The target is a bacterial DNA-binding transcriptional regulator of the ArsR family.

Target sequence: MENKSASKALSALGQETRLRVFRLLVQAGRGGKLAGDIAQELALPGATLSFHLKELGTAGLINAEQRGRTICYRADFQAMNALLAYLTENCCAGDDGCAGDMRC

Starting nanobody, numbered sequentially along the chain: QVQLVESGGGLVQAGGSLRLSCAASESISSFDEMGWFRQAPGPEREFVATISLRSGKLYYRNSVKGRFTISRDNAKNTVYLQMNNMKPEDTAVYYCAAYRDYDYFSPDDRLYWGQGTQVTVSS

The two are predicted to dock like this:
């Protein structure tokens, strides 16, 4: 995952409503949730939810599947895991040999 | 081919009022919900107010409650936003939005946007 893609994903998640939506979809698992169920559970107007789902989709964090008159949304767990791996890669690589060395 | 045309934007002093209009190219009763979003420089586009065209239920962003009123005129295919007691923080491009829960011709995009109208509140 590149820095630009991670920044885009983090920007999408940095909005309170989108974070609530994303966490709900993560908790729903691979089965996902219907748009109407998301709106009801989060007490969101349809237009507001549609806007935020589009932003999450454009950021690569969720997928949509048309099912007749409804849309089923799912968190993209591969994308989520790639983001977490990017944020933690090379963790503490500079943390050796210098106990007590305090620098900025 | 849904077209939404905003009008009524402009410059207003703090404490003043403006009324925005959004005329639709088709009957507004064909939508489930219509309303307004806005975008200031920097922050992303944000929700302002919507009206359910099925139930008449109104939704407002907390920061505009009591100051802004959304309404509709079905005969004119128009939705209005009356903005009173305006503050410099209300300065933004205001976008009309129309939402359809199901769209046979555009199943991937359920939200339609106007071109936006600038609203500037001077202190």
């Amino acid at each position: 995952m590149e820095n630009k893609s991670a920044s885009k994903a983090l920007s999408a998640l940095g909005q309170e409503t989108r974070l609530r939506v994303f966490r709900l979809l993560v908790q729903a698992g691979r089965g996902g949730k219907l748009a109407g169920d998301i709106a009801q559970e989060l007490a969101l107007p349809g237009a507001t939810l549609s806007f935020h789902l589009k932003e999450l989709g454009t950021a690569g964090l969720i997928n949509a599947e048309q099912r007749g008159r409804t849309i089923c949304y799912r968190a993209d767990f591969q994308a989520m895991n790639a983001l977490l791996a990017y944020l933690t890669e090379n963790c503490c690589a500079g943390d050796d040999g210098c106990a007590g060395d305090m620098r900025c | 081919q849904v077209q939404l045309v905003e009008s009524g934007g402009g410059l207003v002093q703090a404490g003043g009022s403006l009324r925005l209009s959004c005329a639709a190219s088709e009957s507004i009763s064909s939508f489930d919900e219509m309303g307004w979003f806005r975008q200031a420089p920097g922050p992303e586009r944000e929700f302002v107010a919507t009206i359910s065209l099925r139930s008449g239920k109104l939704y407002y962003r907390n920061s505009v409650k009591g100051r802004f009123t959304i309404s509709r005129d079905n005969a004119k295919n128009t939705v209005y936003l009356q903005m009173n007691n305006m503050k410099p923080e209300d300065t933004a491009v205001y976008y009309c939005a129309a939402y359809r829960d199901y769209d046979y011709f555009s199943p991937d995009d359920r939200l339609y946007w106007g071109q936006g109208t600038q609203v500037t509140v001077s202190s």

All structures and outcomes here are computed rather than measured, with each effect judged by comparing predicted interfaces.

## Mutant 1: R110G

Binder R110, in CDR3, rests against I71 on a target strand. Replacing it with glycine brings a large predicted loss, and no reliable pose emerges. Glycine removes the side chain and loosens the backbone, either of which could unsettle the loop. The starting design remains the current lead.

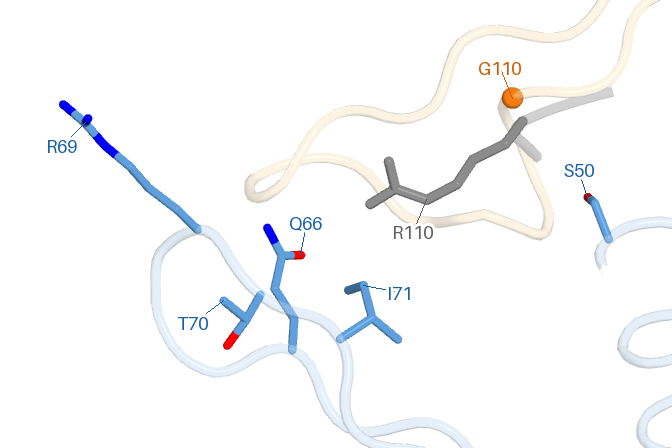
R110G near target S50 and I71, with the old side chain gray, the new one orange and target residues blue. Dashes in these pictures mark polar contacts in a single prediction; the discussion ignores those that don't recur across predictions.

## Mutant 2: D108F

Binder D108, also in CDR3, has no consistent contact with the target. With phenylalanine here, predicted affinity is higher, and this mutant becomes the current lead.

The ring lies against target L53, K54 and G57 on a helix and I62, N63, A64 and Y73 on the strands. This largely nonpolar patch probably suits a ring better than a carboxylate, which is costly to bury. Nearby, binder P107 gains a backbone hydrogen bond to target Y73, D109 a salt bridge to target K54, and Y104 a contact with target R69.

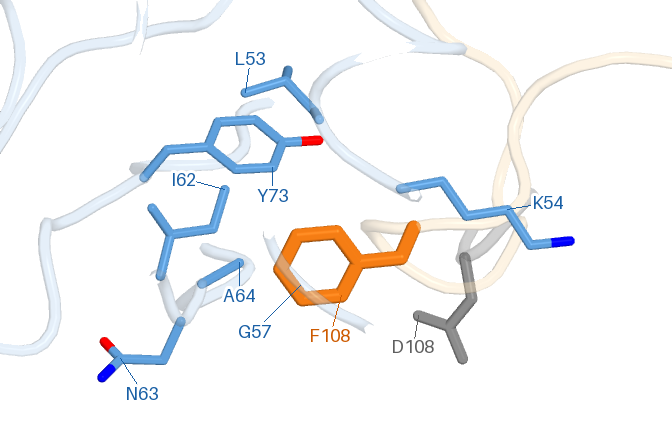
D108F among target L53, K54, G57, I62, N63, A64 and Y73, with the old binder overlaid on the new pose.

## Mutant 3: Y99F and F108D

In CDR3, Y99 sits on target G46, A47 and S50, while F108 fills the patch between helix and strands. The double mutant ranks lower and is dropped.

F99 keeps the tyrosine's contacts, but D108 only grazes target K54, and binder P107 loses its hydrogen bond. Removing the ring at 108 is the likelier cause.

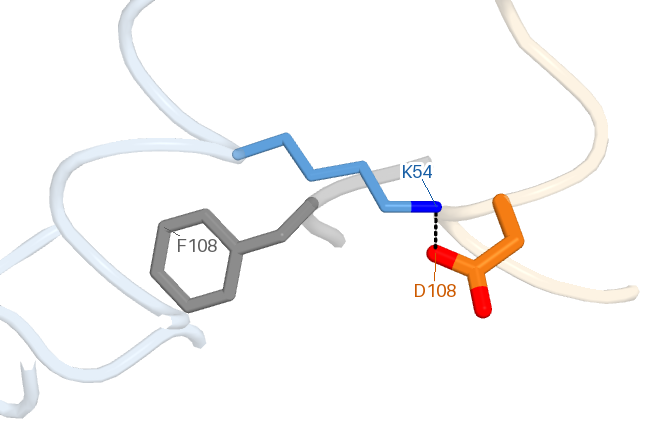
F108D beside target K54, with the old binder overlaid on the new pose.

## Mutant 4: P107L

CDR3 residue P107 touches target A64 and I71, and its backbone hydrogen-bonds to target Y73. Leucine leaves predicted affinity about the same, so proline stays.

L107 keeps those interactions and reaches target E65 and Q66, while binder Y104 loses R69. Touching more residues need not improve a design.

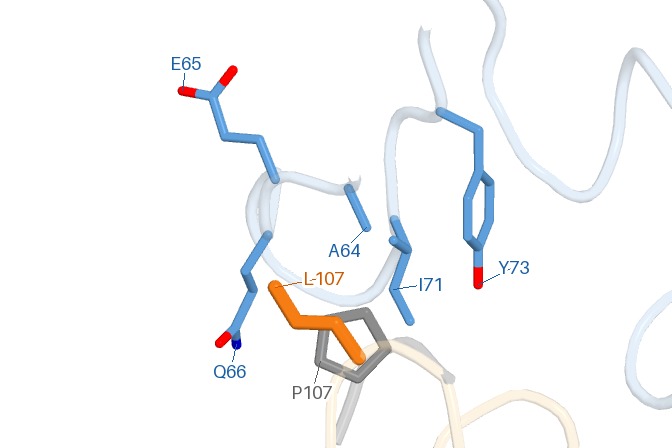
P107L with target A64, E65, Q66, I71 and Y73.

## Mutant 5: L111W

L111, late in CDR3, nestles against A47, S50 and F51 on the target helix. Tryptophan ranks far lower and is not kept. The model finds no convincing pose, so there are no contacts to interpret, but the bulky indole may simply not fit.

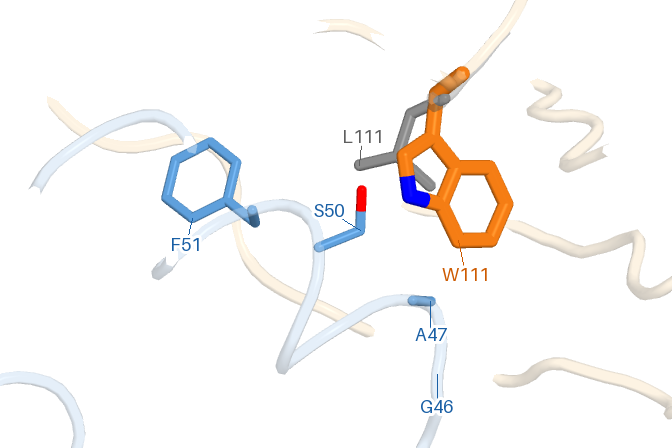
L111W near target G46, A47, S50 and F51.

## Mutant 6: Y59L and Y104Q

Y59 in CDR2 leans on target P45, and Y104 in CDR3 on target R69. Predicted affinity decreases, and the current lead stands.

L59 still meets P45, whereas Q104 gives up R69 and merely brushes target Q66. Aromatic faces pair well with both proline and arginine, so losing either ring could be responsible.

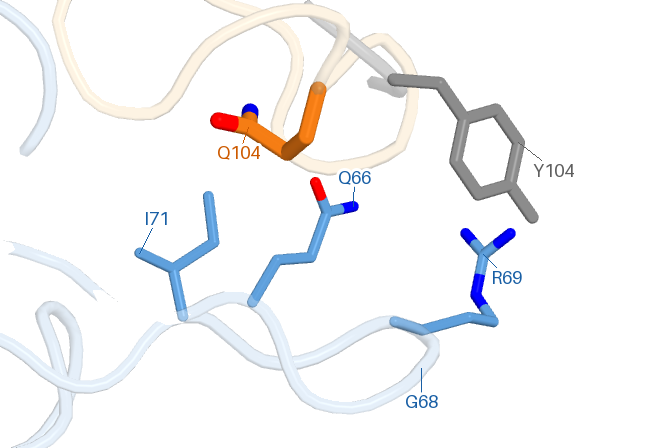
Y104Q near target Q66, G68, R69 and I71.

## Mutant 7: T50V and Y102E

Binder T50 in CDR2 makes only glancing contact with target P45 and A47, as does Y102 in CDR3 with target R69. The pair gives a predicted gain, and both mutations enter the current lead.

V50 settles on P45, binder framework residue F47 picks up target T48, and E102 has no stable partner. Swapping threonine's hydroxyl for a methyl plausibly suits the nonpolar proline, although neither mutation is tested alone.

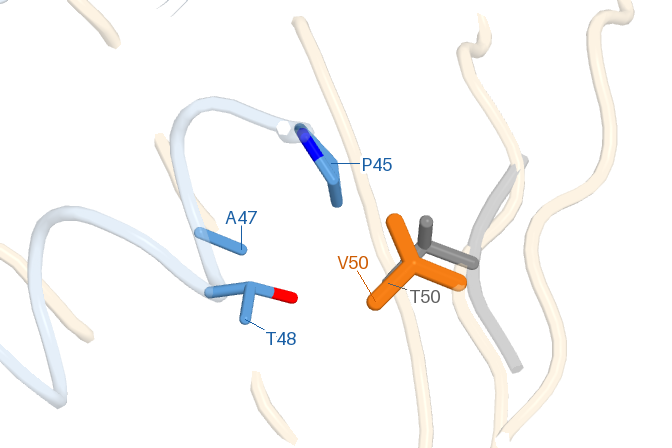
T50V beside target P45, A47 and T48.

## Mutant 8: Y59G and R110E

These mutations replace the binder's Y59, on target P45, and R110, on target I71. Predicted affinity is far lower, and neither is kept.

G59 loses contact, and E110 leaves I71 to hydrogen-bond with target S50. The bond from binder P107 to target Y73 also disappears. One new polar contact apparently cannot offset the lost packing, though the charge reversal may matter too.

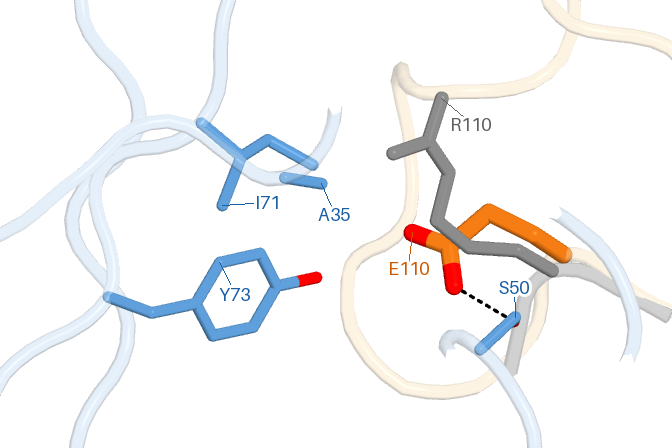
R110E with target A35, S50, I71 and Y73.

## Mutant 9: Y59R and F108L

Binder Y59 covers target P45, while F108 spans the patch from target L53 to Y73. The result is a predicted loss, leaving the current lead unchanged.

R59 keeps P45 and adds a hydrogen bond to the backbone of target A43. L108 no longer reaches L53, I62 or N63, suggesting that leucine is too small to fill the site.

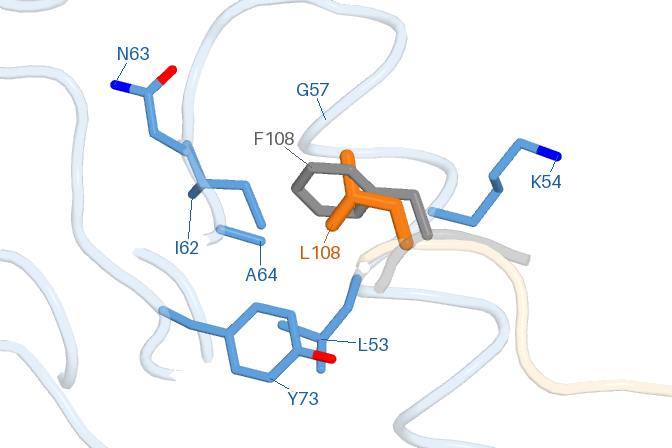
F108L among target L53, K54, G57, I62, N63, A64 and Y73.

## Mutant 10: L111Q

In the current lead, binder L111 contacts target A47 and F51. With glutamine, predicted affinity decreases sharply, so leucine stays.

Q111 touches A47 and S50 but loses F51, probably because a polar amide is a poor partner for that ring. Taken with L111W, this suggests that both size and nonpolar character matter here.

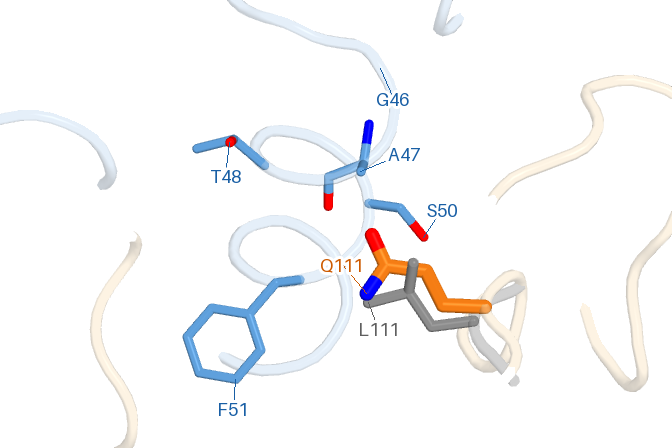
L111Q near target A47, S50 and F51.

## Mutant 11: Y59R and Y99F

Binder Y59 lies on target P45, and Y99 on target G46, A47 and S50. This combination ranks about level with the current lead and is not adopted.

R59 again bonds to the A43 backbone, and F99 preserves the tyrosine's contacts. Unless their effects cancel, both mutations are tolerated, which points to position 108 as the source of the predicted losses in mutants 3 and 9.

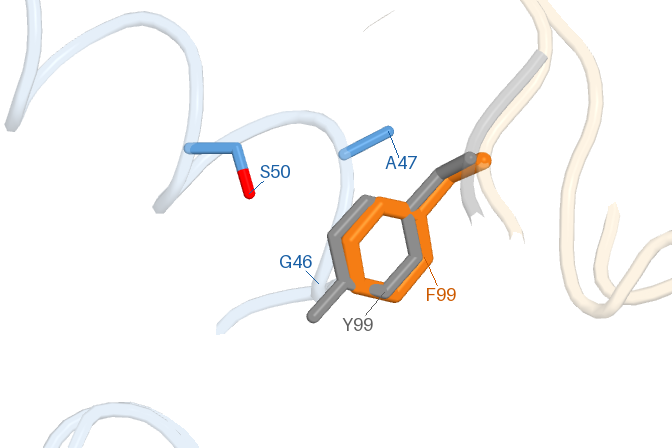
Y99F against target G46, A47 and S50.

## Mutant 12: F108L and R110Y

Both positions are in CDR3, where F108 bridges the target's helix and strands and R110 touches target I71. A large predicted loss follows, and both mutations are discarded.

L108 retains only L53, G57 and Y73, while Y110 still meets I71. The drop exceeds that of mutant 9, which also carries F108L, hinting that arginine offers something beyond packing. The contacts do not show what.

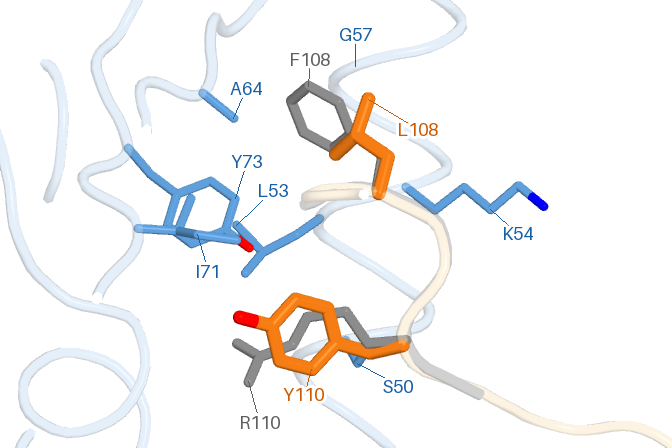
F108L and R110Y with target L53, K54, G57, I71 and Y73.

## Mutant 13: E33Y

E33 in CDR1 touches target P45 and G46 and hydrogen-bonds to the backbone of G46 and A47. Tyrosine makes predicted affinity much lower, with no dependable pose, and E33 is retained.

These target residues begin a helix, where exposed backbone NH groups welcome a negative charge. Glutamate probably caps that end in a way a bulky, neutral ring cannot.

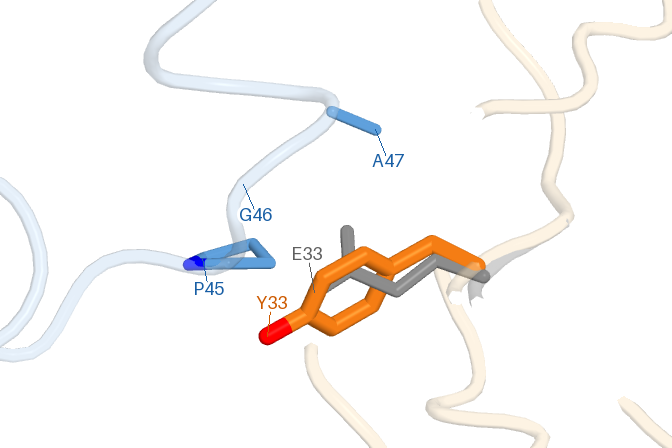
E33Y near target P45, G46 and A47, with the mutant overlaid on the earlier design's pose.

## Mutant 14: Y59W and Y99L

The binder's Y59 contacts target P45, and its Y99 contacts target G46, A47 and S50. Predicted affinity increases, making this the current lead.

W59 extends across target L44 as well as P45. L99 keeps G46 and A47, while binder L111 picks up S50. Binder E44 also no longer sits close to the like-charged target E55. Broader nonpolar coverage by tryptophan is a plausible explanation, but the two mutations cannot be separated.

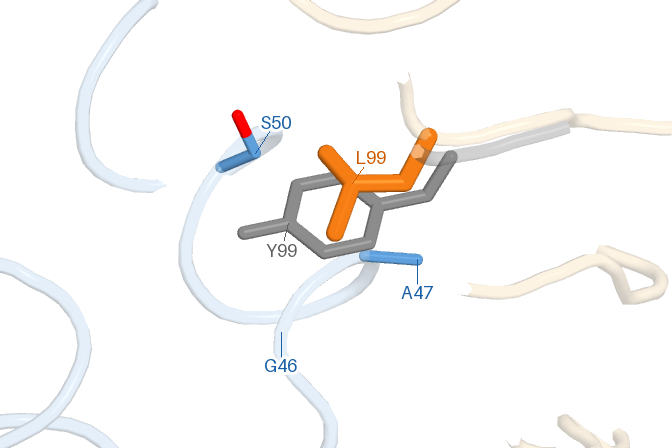
Y99L near target G46, A47 and S50.

## Mutant 15: E102Y and F108D

In the current lead, binder E102 touches target T70 and makes a backbone hydrogen bond to target Q66, while F108 occupies its usual patch. With both starting residues restored, the design ranks far lower and is set aside.

Y102 moves to target A35, G36 and G46, and binder D103 gains hydrogen bonds to target G36 and I71. D108 forms a salt bridge with target K54, but P107 loses its bond to Y73. The new polar contacts seem not to replace the ring's packing, though E102Y may contribute.

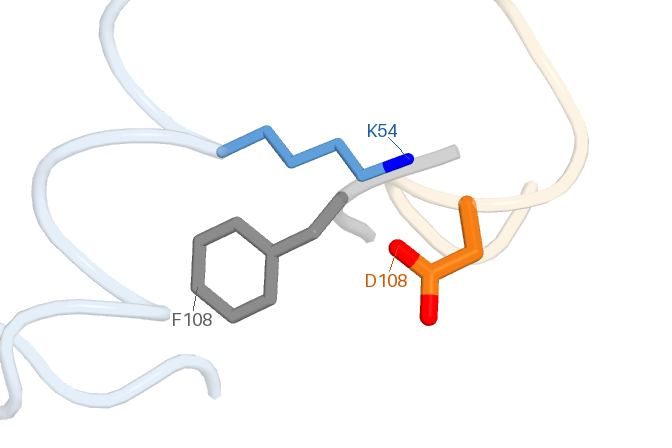
F108D beside target K54, with the old binder overlaid on the new pose.

## Mutant 16: F108T and D109N

Next to F108 and its broad patch in CDR3, binder D109 forms a salt bridge with target K54. Mutating both lowers predicted affinity steeply, and the current lead holds.

The pose shifts. T108 hardly reaches K54, and N109 touches it without a salt bridge, hydrogen-bonding to target S50 instead. Binder R45 loses target F51, and P107 loses A64 and Y73. Removing ring and charge together probably leaves CDR3 poorly anchored.

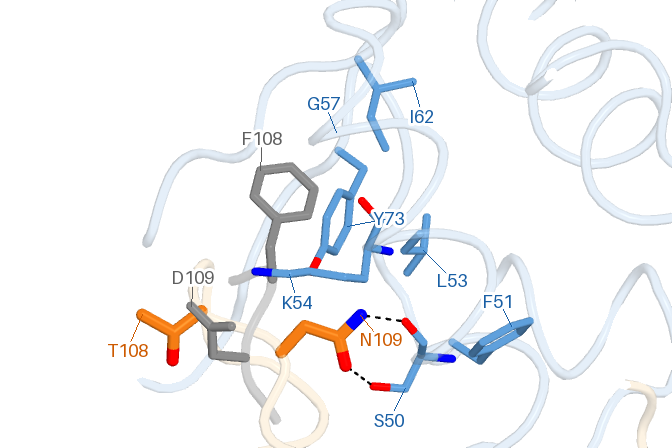
F108T and D109N with target S50, L53, K54, G57, I62 and Y73.

## What this target wants

The best design is mutant 14, which carries T50V, Y59W, Y99L, Y102E and D108F. It ranks far higher than the start and has a confidently predicted interface.

Final sequence: QVQLVESGGGLVQAGGSLRLSCAASESISSFDEMGWFRQAPGPEREFVAVISLRSGKLWYRNSVKGRFTISRDNAKNTVYLQMNNMKPEDTAVYYCAALRDEDYFSPFDRLYWGQGTQVTVSS

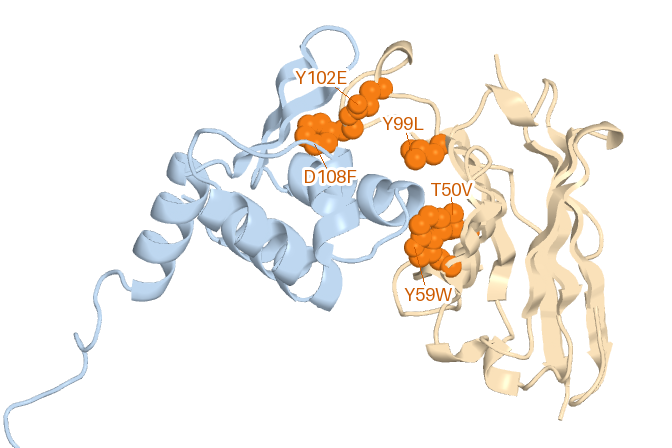
The final complex, with the target pale blue, the binder pale orange and side chains that differ from the start as orange spheres.

The predictions favor three anchors on the binder: phenylalanine at 108 between the target's helix and strands, glutamate at 33 against the backbone of target G46 and A47, and leucine at 111 on target F51. Framework residues F37, R45 and W113 also surround F51, though none is mutated here.

Around these anchors, the predictions favor nonpolar coverage of target L44, P45, G46 and A47, supplied by binder V50, W59 and L99. Arginine is worth keeping at 110, even though it shows no clear contact in the final model. Binder E44 and D109 pair with target R18 and K54, but their individual value is untested. Position 107 accepts proline or leucine, both preserving the backbone bond to target Y73.

The changes to avoid, according to the predictions, are a smaller or polar side chain at 108, an oversized or polar one at 111, tyrosine at 33 and glycine at 110. Added hydrogen bonds or salt bridges do not rescue the mutants that give up key packing.